# Shaping a minibinder against glutaredoxin

The target was glutaredoxin from Betaproteobacteria.

Target sequence: MQLTLIGRSYCHLCDEMRVAVESALHLAGRPMADAILSHIDLDDFPALETRYGEWVPVLLLGTLDDGVEICHYHFDHAKWAALMSLPVGQVS

Starting binder sequence: SVMKEFKRLAKKYKNYPSLEYYYYRYEDYARALAKAGGPRERRKILRAARKALKKFKKRIKELQ

A model of the two together, with the target as the first chain:
Amino acid sequence: MQLTLIGRSYCHLCDEMRVAVESALHLAGRPMADAILSHIDLDDFPALETRYGEWVPVLLLGTLDDGVEICHYHFDHAKWAALMSLPVGQVS
Amino acid sequence: SVMKEFKRLAKKYKNYPSLEYYYYRYEDYARALAKAGGPRERRKILRAARKALKKFKKRIKELQ
């Protein structure tokens, strides 16, 4: 499972989101031990500024290309729980 | 003066939901300056704050 946290330098809300995500992954236990939390510093990517610049921090389930927004500004425990209860997009 | 102006505008437009985001930006830079380990880091933070304030002023103009 891949998560993407879009943040900025000098961002206390970004730090709070990271801590909340790490806590949520810890509570999920071993199935989430292989989860990847990728970090994007928006200040290093001006091309992304228009899309994300007024929304930081943004937590995505997936990558920049295919991700679904879980929440922005503050960790959304209800959306996290709802998304984690769904199948991982496997349709067979 | 960057931080004084940023603070003034952030407080002035705090009640505009589309601009509330910039109040968070001001708080971020104020906290970062309080934690900065030296003059080099302080200058980096102030440069980032100036860039954010410039965008904030542009957004204020667009909404008025």

Every structure and outcome that follows was predicted by a structural model, and none was verified by measurement.

## Helix 2 and the target's R8, L13 and Y73

The first round paired Y24L with I45F, and for this binder the two mutations were predicted to hinder binding. The binder's Y24, on helix 2, had rested against the target's L13 and Y73, while I45, on helix 3, had met the target's Y10. The variant had no reliable pose, and neither mutation could be blamed alone. The starting design remained the parent sequence, the one on which the next mutation was made.

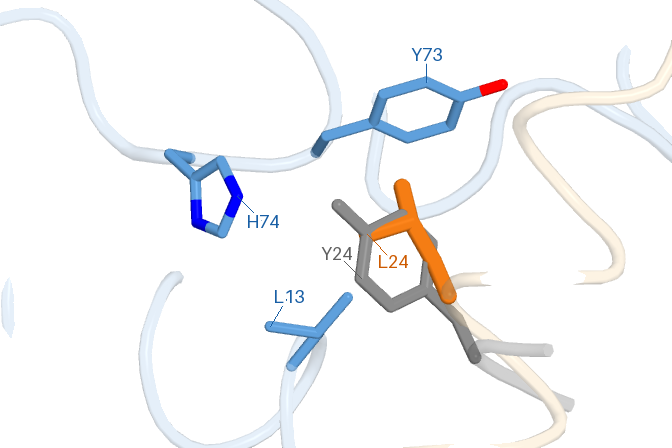
Y24L beside the target's L13, Y73 and H74, with the old side chain in gray, the new one in orange and target residues in blue. In every panel, a dashed line is a polar contact in that particular model; a bond that most other predictions lack is treated as absent in the text.

As for R25G, the binder ended up binding worse in the model. Its R25 had sat near the target's R8, two positive charges together, so removing one might have looked attractive. But glycine offers no side chain and tends to loosen a helix, and either could explain why no clear pose emerged.

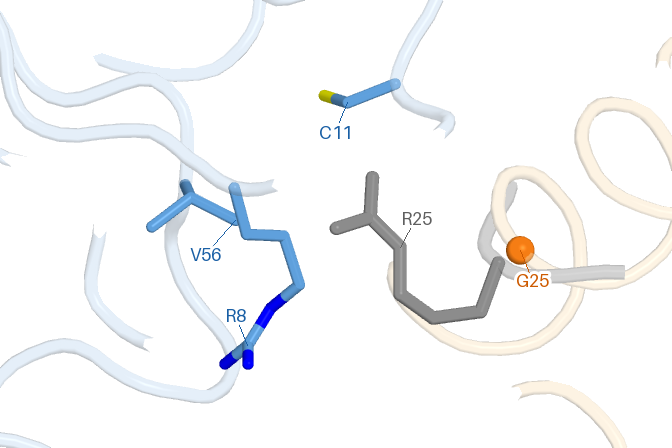
R25G near the target's R8, C11 and V56.

Predicted binding after R25D deteriorated sharply. Aspartate could in principle have attracted the target's R8, yet the binder could not be placed with confidence. Charge alone was apparently a poor guide to this position.

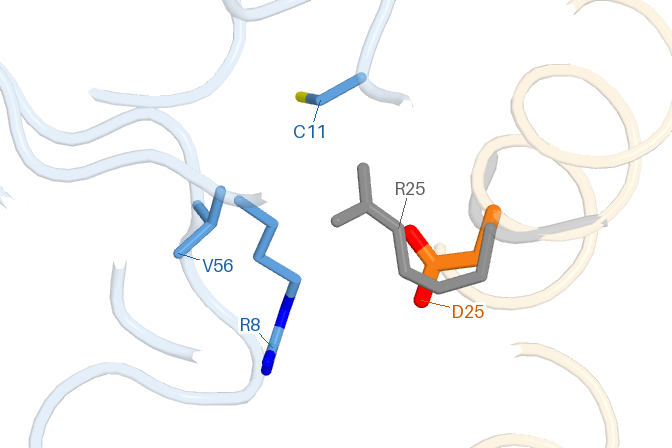
R25D, laid onto the earlier design's pose, with the target's R8, C11 and V56.

What was modeled next was Y21F, and it appeared to impair binding. The binder's Y21 had hydrogen-bonded to the target's R8 and the backbone of G53, while lying against G53, E54 and Y73. Phenylalanine kept the ring without the hydroxyl, and the pose became uncertain, suggesting that the hydroxyl helped anchor the binder.

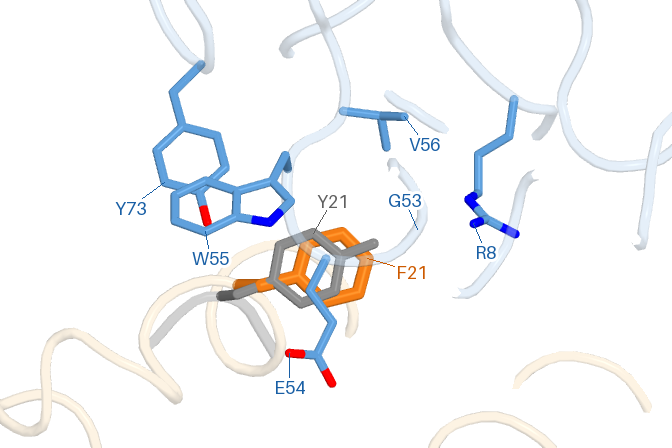
Y21F among the target's R8, G53, E54 and Y73.

Per the model, R25W with D28T probably lowered affinity a great deal. The binder's D28 had touched the target's Y10, C11 and H12 and hydrogen-bonded to the H12 backbone. A bulky ring at 25 or a branched threonine at 28 might have disturbed that fit, but there was no trustworthy pose to inspect. The parent sequence was still the starting design.

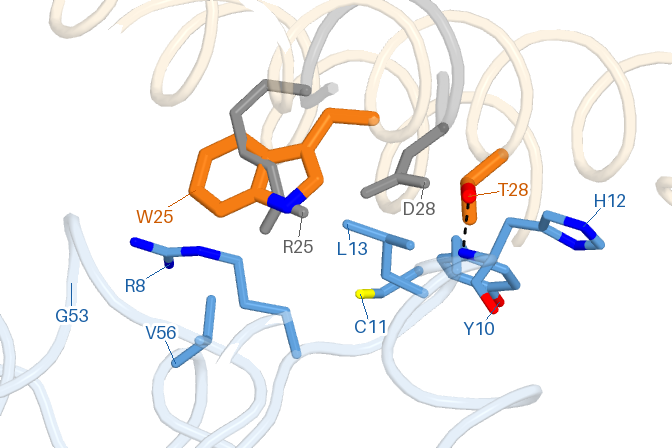
R25W and D28T with target residues including R8, Y10, C11 and H12.

## Position 31 and the target's H12

Then came R31Y: no real change in predicted binding. The binder's R31, farther along helix 2, had leaned on the target's H12. Tyrosine made no lasting contact with the target, so that interaction seemed dispensable in this parent sequence.

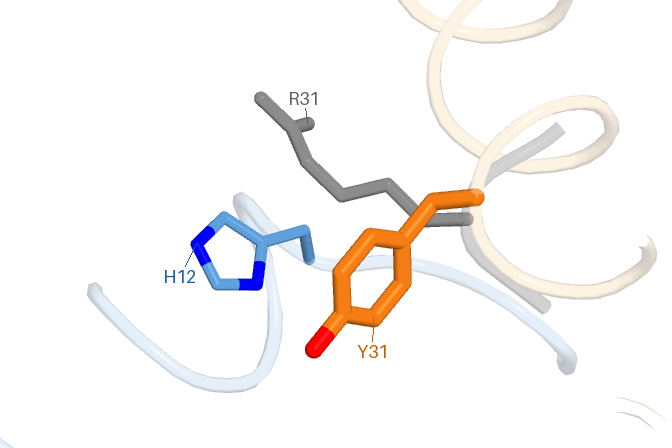
R31Y beside the target's H12.

For this binder, R31W was computed to be binding-neutral. The larger ring also failed to settle on the target. Elsewhere, the binder's S18 reached the target's W55 and the binder's Y24 hydrogen-bonded to the target's H74, with no net benefit.

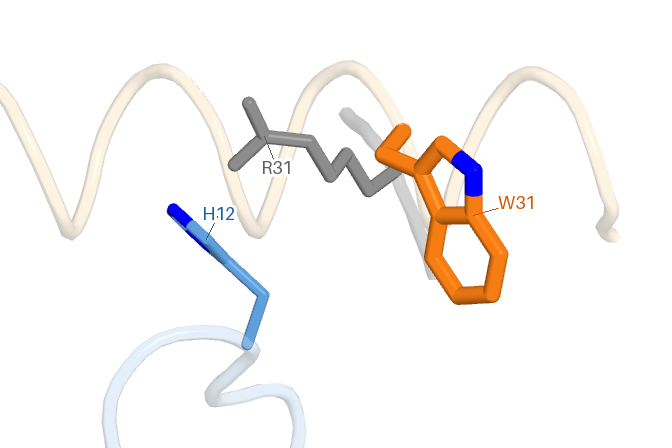
R31W beside the target's H12.

As for R31M, the modeled binder ended up binding about as well as before. Flexible, uncharged methionine lost touch with the target's H12, just as the rings had. None of these replacements was carried forward.

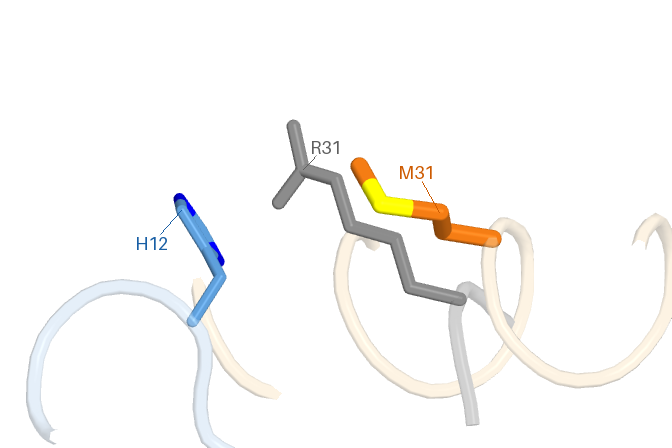
R31M beside the target's H12.

## Helix 3 and the surroundings of the target's Y10

Predicted binding after A48L improved greatly. Alanine at this helix 3 position had made no stable contact, whereas leucine reached the target's Y10 and D43. The binder's K44 also came to rest on Y10. The longer hydrophobic side chain plausibly filled empty space beside the aromatic ring, and A48L entered the parent sequence.

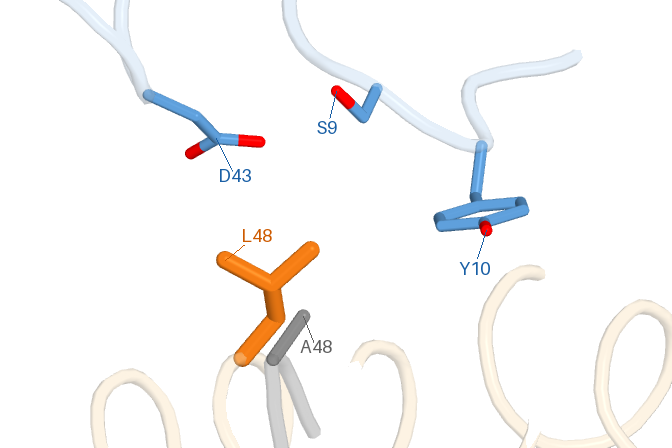
A48L with the target's S9, Y10 and D43.

The next round modeled Y29F, on helix 2, and it appeared to enhance binding. Tyrosine had touched the target's Y10, but phenylalanine held no consistent contact. The binder's E20 and R31 picked up contacts with the target's Y73 and H12, respectively, while its D28 stopped packing against H12 and its L48 left the target's D43. These shifts did not clearly explain the gain. Y29F was kept alongside A48L.

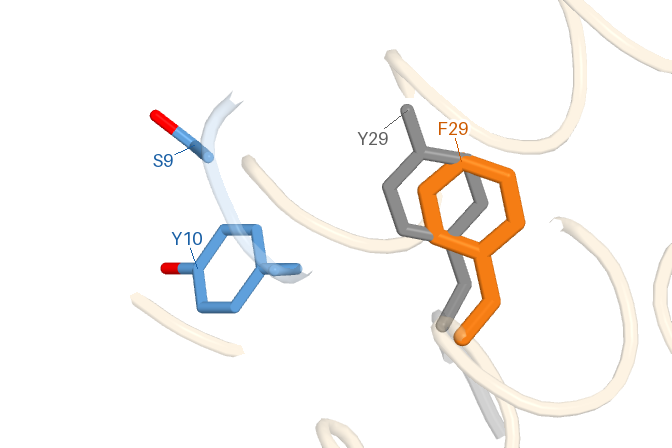
Y29F near the target's S9 and Y10.

Per the model, P39R probably did not alter affinity. Neither proline nor arginine at this helix 3 position engaged the target, so the added charge presumably had nothing to act on. The parent sequence kept its proline.

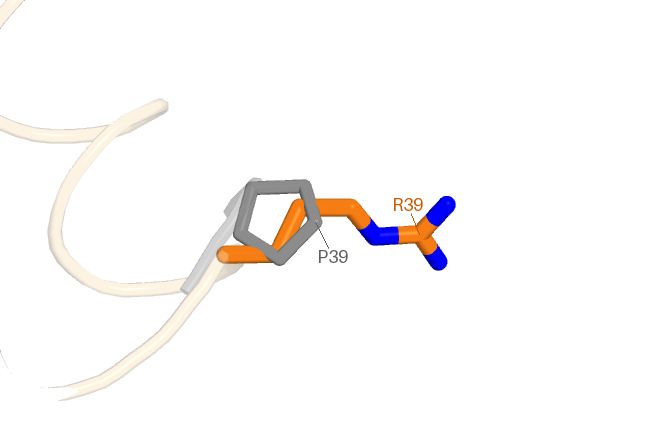
P39R, with no target residue close enough to be drawn.

## Helix 2 along the target's Y73, C11 and H12

E20Q together with D28S: a better binder, by prediction. Glutamine at 20 lay against the target's Y73, as glutamate had. Serine at 28 gave up aspartate's contact with the target's Y10, but kept both the C11 contact and the hydrogen bond to the H12 backbone, and added one to the H12 side chain.

Around them, the binder's Y24 met the target's H74, and its F29 and E41 met the target's Y10. The binder's Y21 lost its bond to the target's G53 backbone, and its K55 no longer sat near the like-charged R8 of the target. A small polar residue may have suited the surface at H12, though this round could not divide the credit. Both mutations joined the parent sequence.

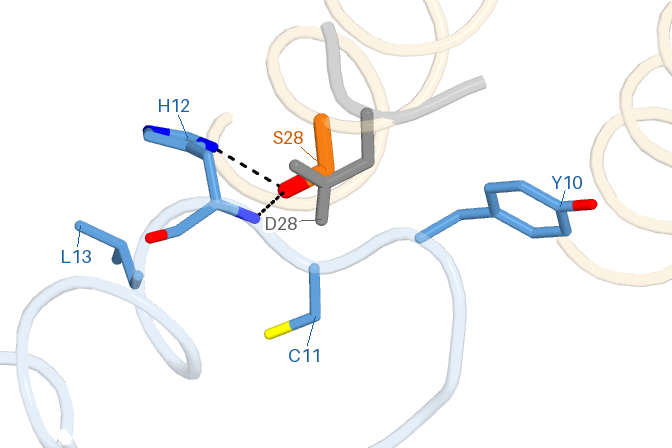
D28S with the target's Y10, C11, H12 and L13.

For this binder, E27D was predicted to be binding-neutral. Both acids only grazed the target's H12, which may be why their length mattered little. The binder's neighboring S28 lost its bond to the H12 side chain without evident cost, a caution against crediting that bond with the previous gain. E27 stayed.

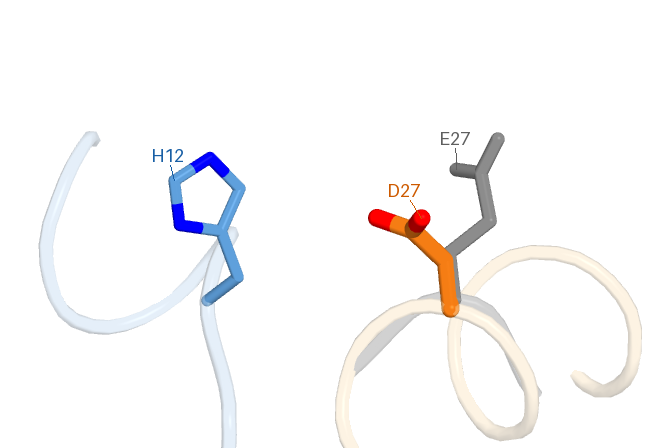
E27D near the target's H12.

## Helix 3 against the target's S9 and Y10

As for I45V with L48F, the binder ended up with about the same computed binding. The smaller valine still touched the target's Y10, and the larger phenylalanine touched both S9 and Y10. The binder's Y21 also regained its bond to the target's G53 backbone. This patch seemed to accept another combination of hydrophobic shapes, but the pair was not adopted.

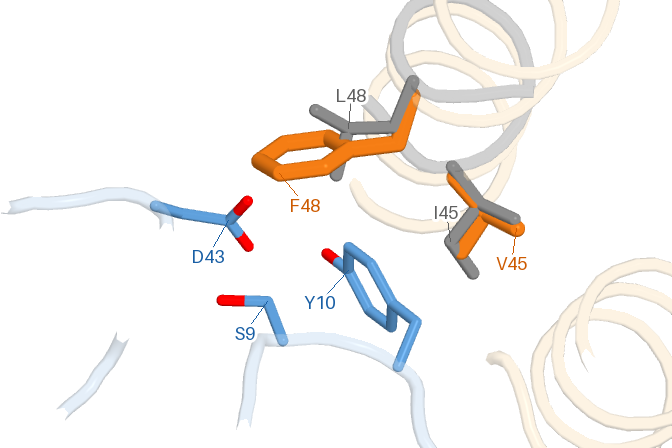
L48F and I45V with the target's S9, Y10 and D43.

Modeled binding after K44V remained comparable. Lysine had lain against the target's Y10, while the shorter valine hardly reached it, and the binder's F29 lost its Y10 contact too. Perhaps enough other side chains surrounded the ring to compensate. The parent sequence retained K44.

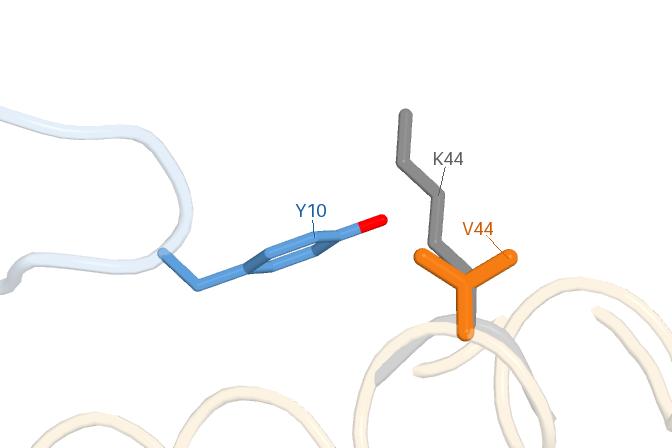
K44V beside the target's Y10.

## The target's stretch from R8 to L13

What was modeled here was S28D with K44R, and it appeared to impair binding severely. Aspartate kept the contacts with the target's C11 and the H12 backbone and touched Y10 again, but lost the bond to the H12 side chain. Arginine traded lysine's packing for hydrogen bonds to the target's S9 and Y10.

The binder's Y21 gained contact with the target's R8 and a bond to the G53 backbone. However, its Y24 left the target's H74, its F29 and E41 stopped packing against Y10, and its K55 returned to the vicinity of R8. Much of this reversed the changes seen when serine arrived, which hinted at a preference for S28, although K44R could have contributed. Both mutations were discarded.

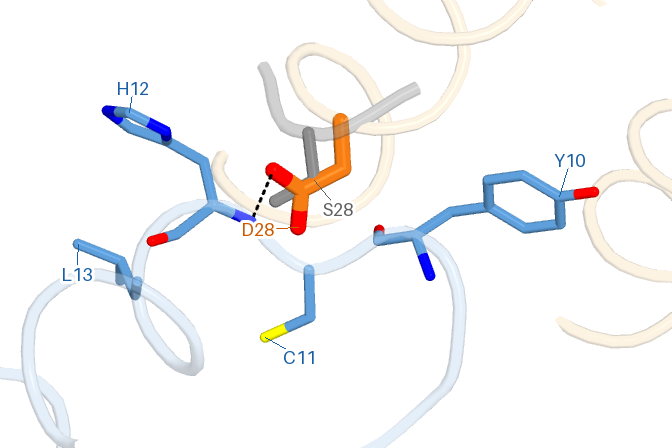
S28D with the target's Y10, C11, H12 and L13.

Per the model, R31H probably lowered affinity. Histidine rested on the target's H12 just as arginine had, so the contacts offered no explanation. Other uncharged residues had been tolerated here, though in an earlier parent sequence. R31 was retained.

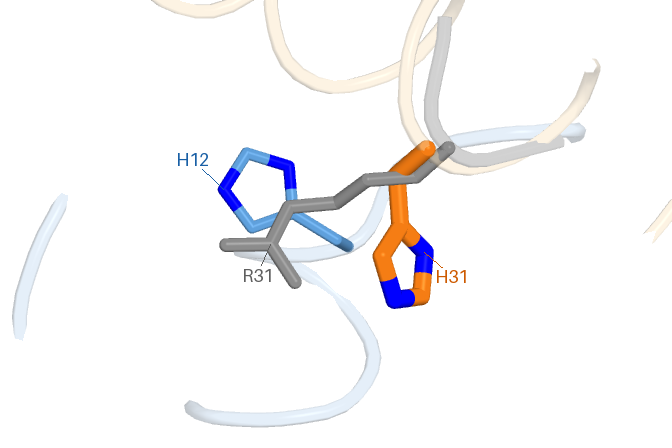
R31H beside the target's H12.

Next, R25F: a much worse binder in the prediction. In this parent sequence, R25 lay against the target's R8 despite their like charges, and hydrogen-bonded to the backbone of S9 and Y10. Phenylalanine preserved the R8 contact but could make neither bond. The binder's Q20 and F29 also lost the target's Y73 and Y10, respectively, although its Y21 regained contact and a backbone bond with the target's G53.

Arginine's reach and its ability to donate hydrogen bonds likely outweighed the repulsion, a reading consistent with every replacement tried at 25. The arginine stayed.

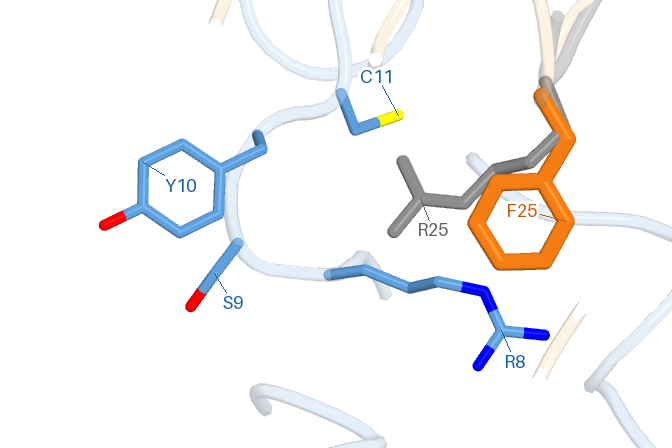
R25F with the target's R8, S9, Y10 and C11.

For this binder, Y24L on its own was predicted to be binding-neutral. Leucine still covered the target's L13 and Y73 but not H74. The binder's R31 gained a hydrogen bond to the target's H12, its E41 lost one to Y10, and its K55 drew near R8. This cast suspicion on I45F in the first round, although the parent sequences differed. Y24L was not kept.

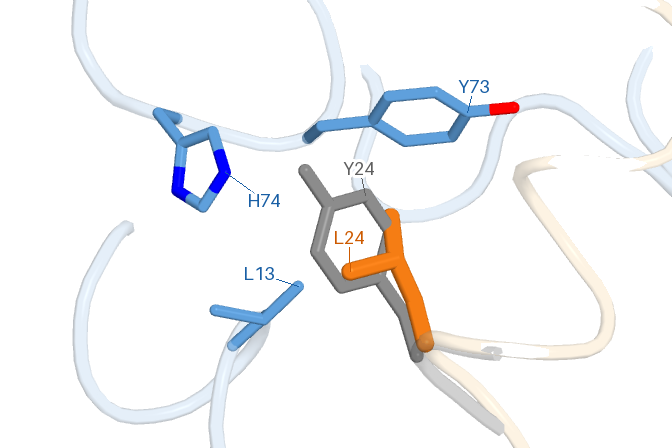
Y24L with the target's L13, Y73 and H74.

## The whole interface

The best design carried E20Q, D28S, Y29F and A48L. It was predicted to bind far better than the starting design, with a confidently modeled interface.

Final binder sequence: SVMKEFKRLAKKYKNYPSLQYYYYRYESFARALAKAGGPRERRKILRLARKALKKFKKRIKELQ

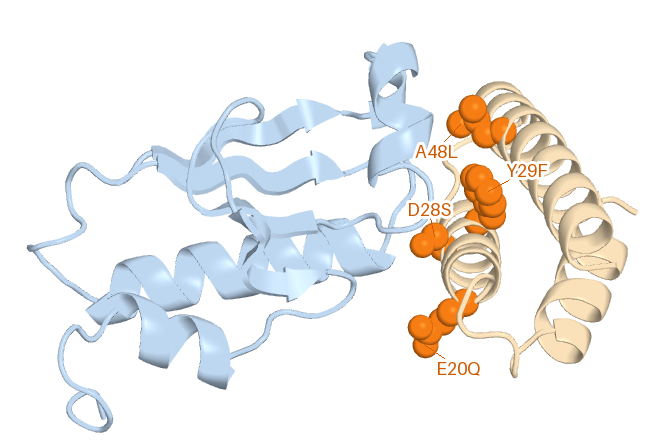
The final complex, with the target in pale blue, the binder in pale orange and the side chains that differ from the start as orange spheres.

So what did this target want? The predictions favored surrounding its Y10 with the binder's F29, A32, E41, K44, I45 and L48. The clearest gain came from a hydrophobic side chain at 48 long enough to reach that ring, and phenylalanine was preferred to tyrosine at 29.

Along helix 2, they favored a tyrosine at 21 able to hydrogen-bond to the target's R8, an arginine at 25 reaching the backbone of the target's S9 and Y10, and a small serine at 28, accompanied by glutamine at 20. Position 24 accepted tyrosine or leucine against the target's L13 and Y73. The binder's Y22 hydrogen-bonded to the target's E54, and its K55 and R59 formed salt bridges with the target's E49 and E54, though those binder positions were never varied.

The predictions argued against removing the hydroxyl at 21, placing histidine at 31, or combining aspartate at 28 with arginine at 44, and they showed no gain from the mutations tried at 27 and 39. Most consistently, they argued against replacing R25, however unfavorable its positively charged neighbor on the target made it look.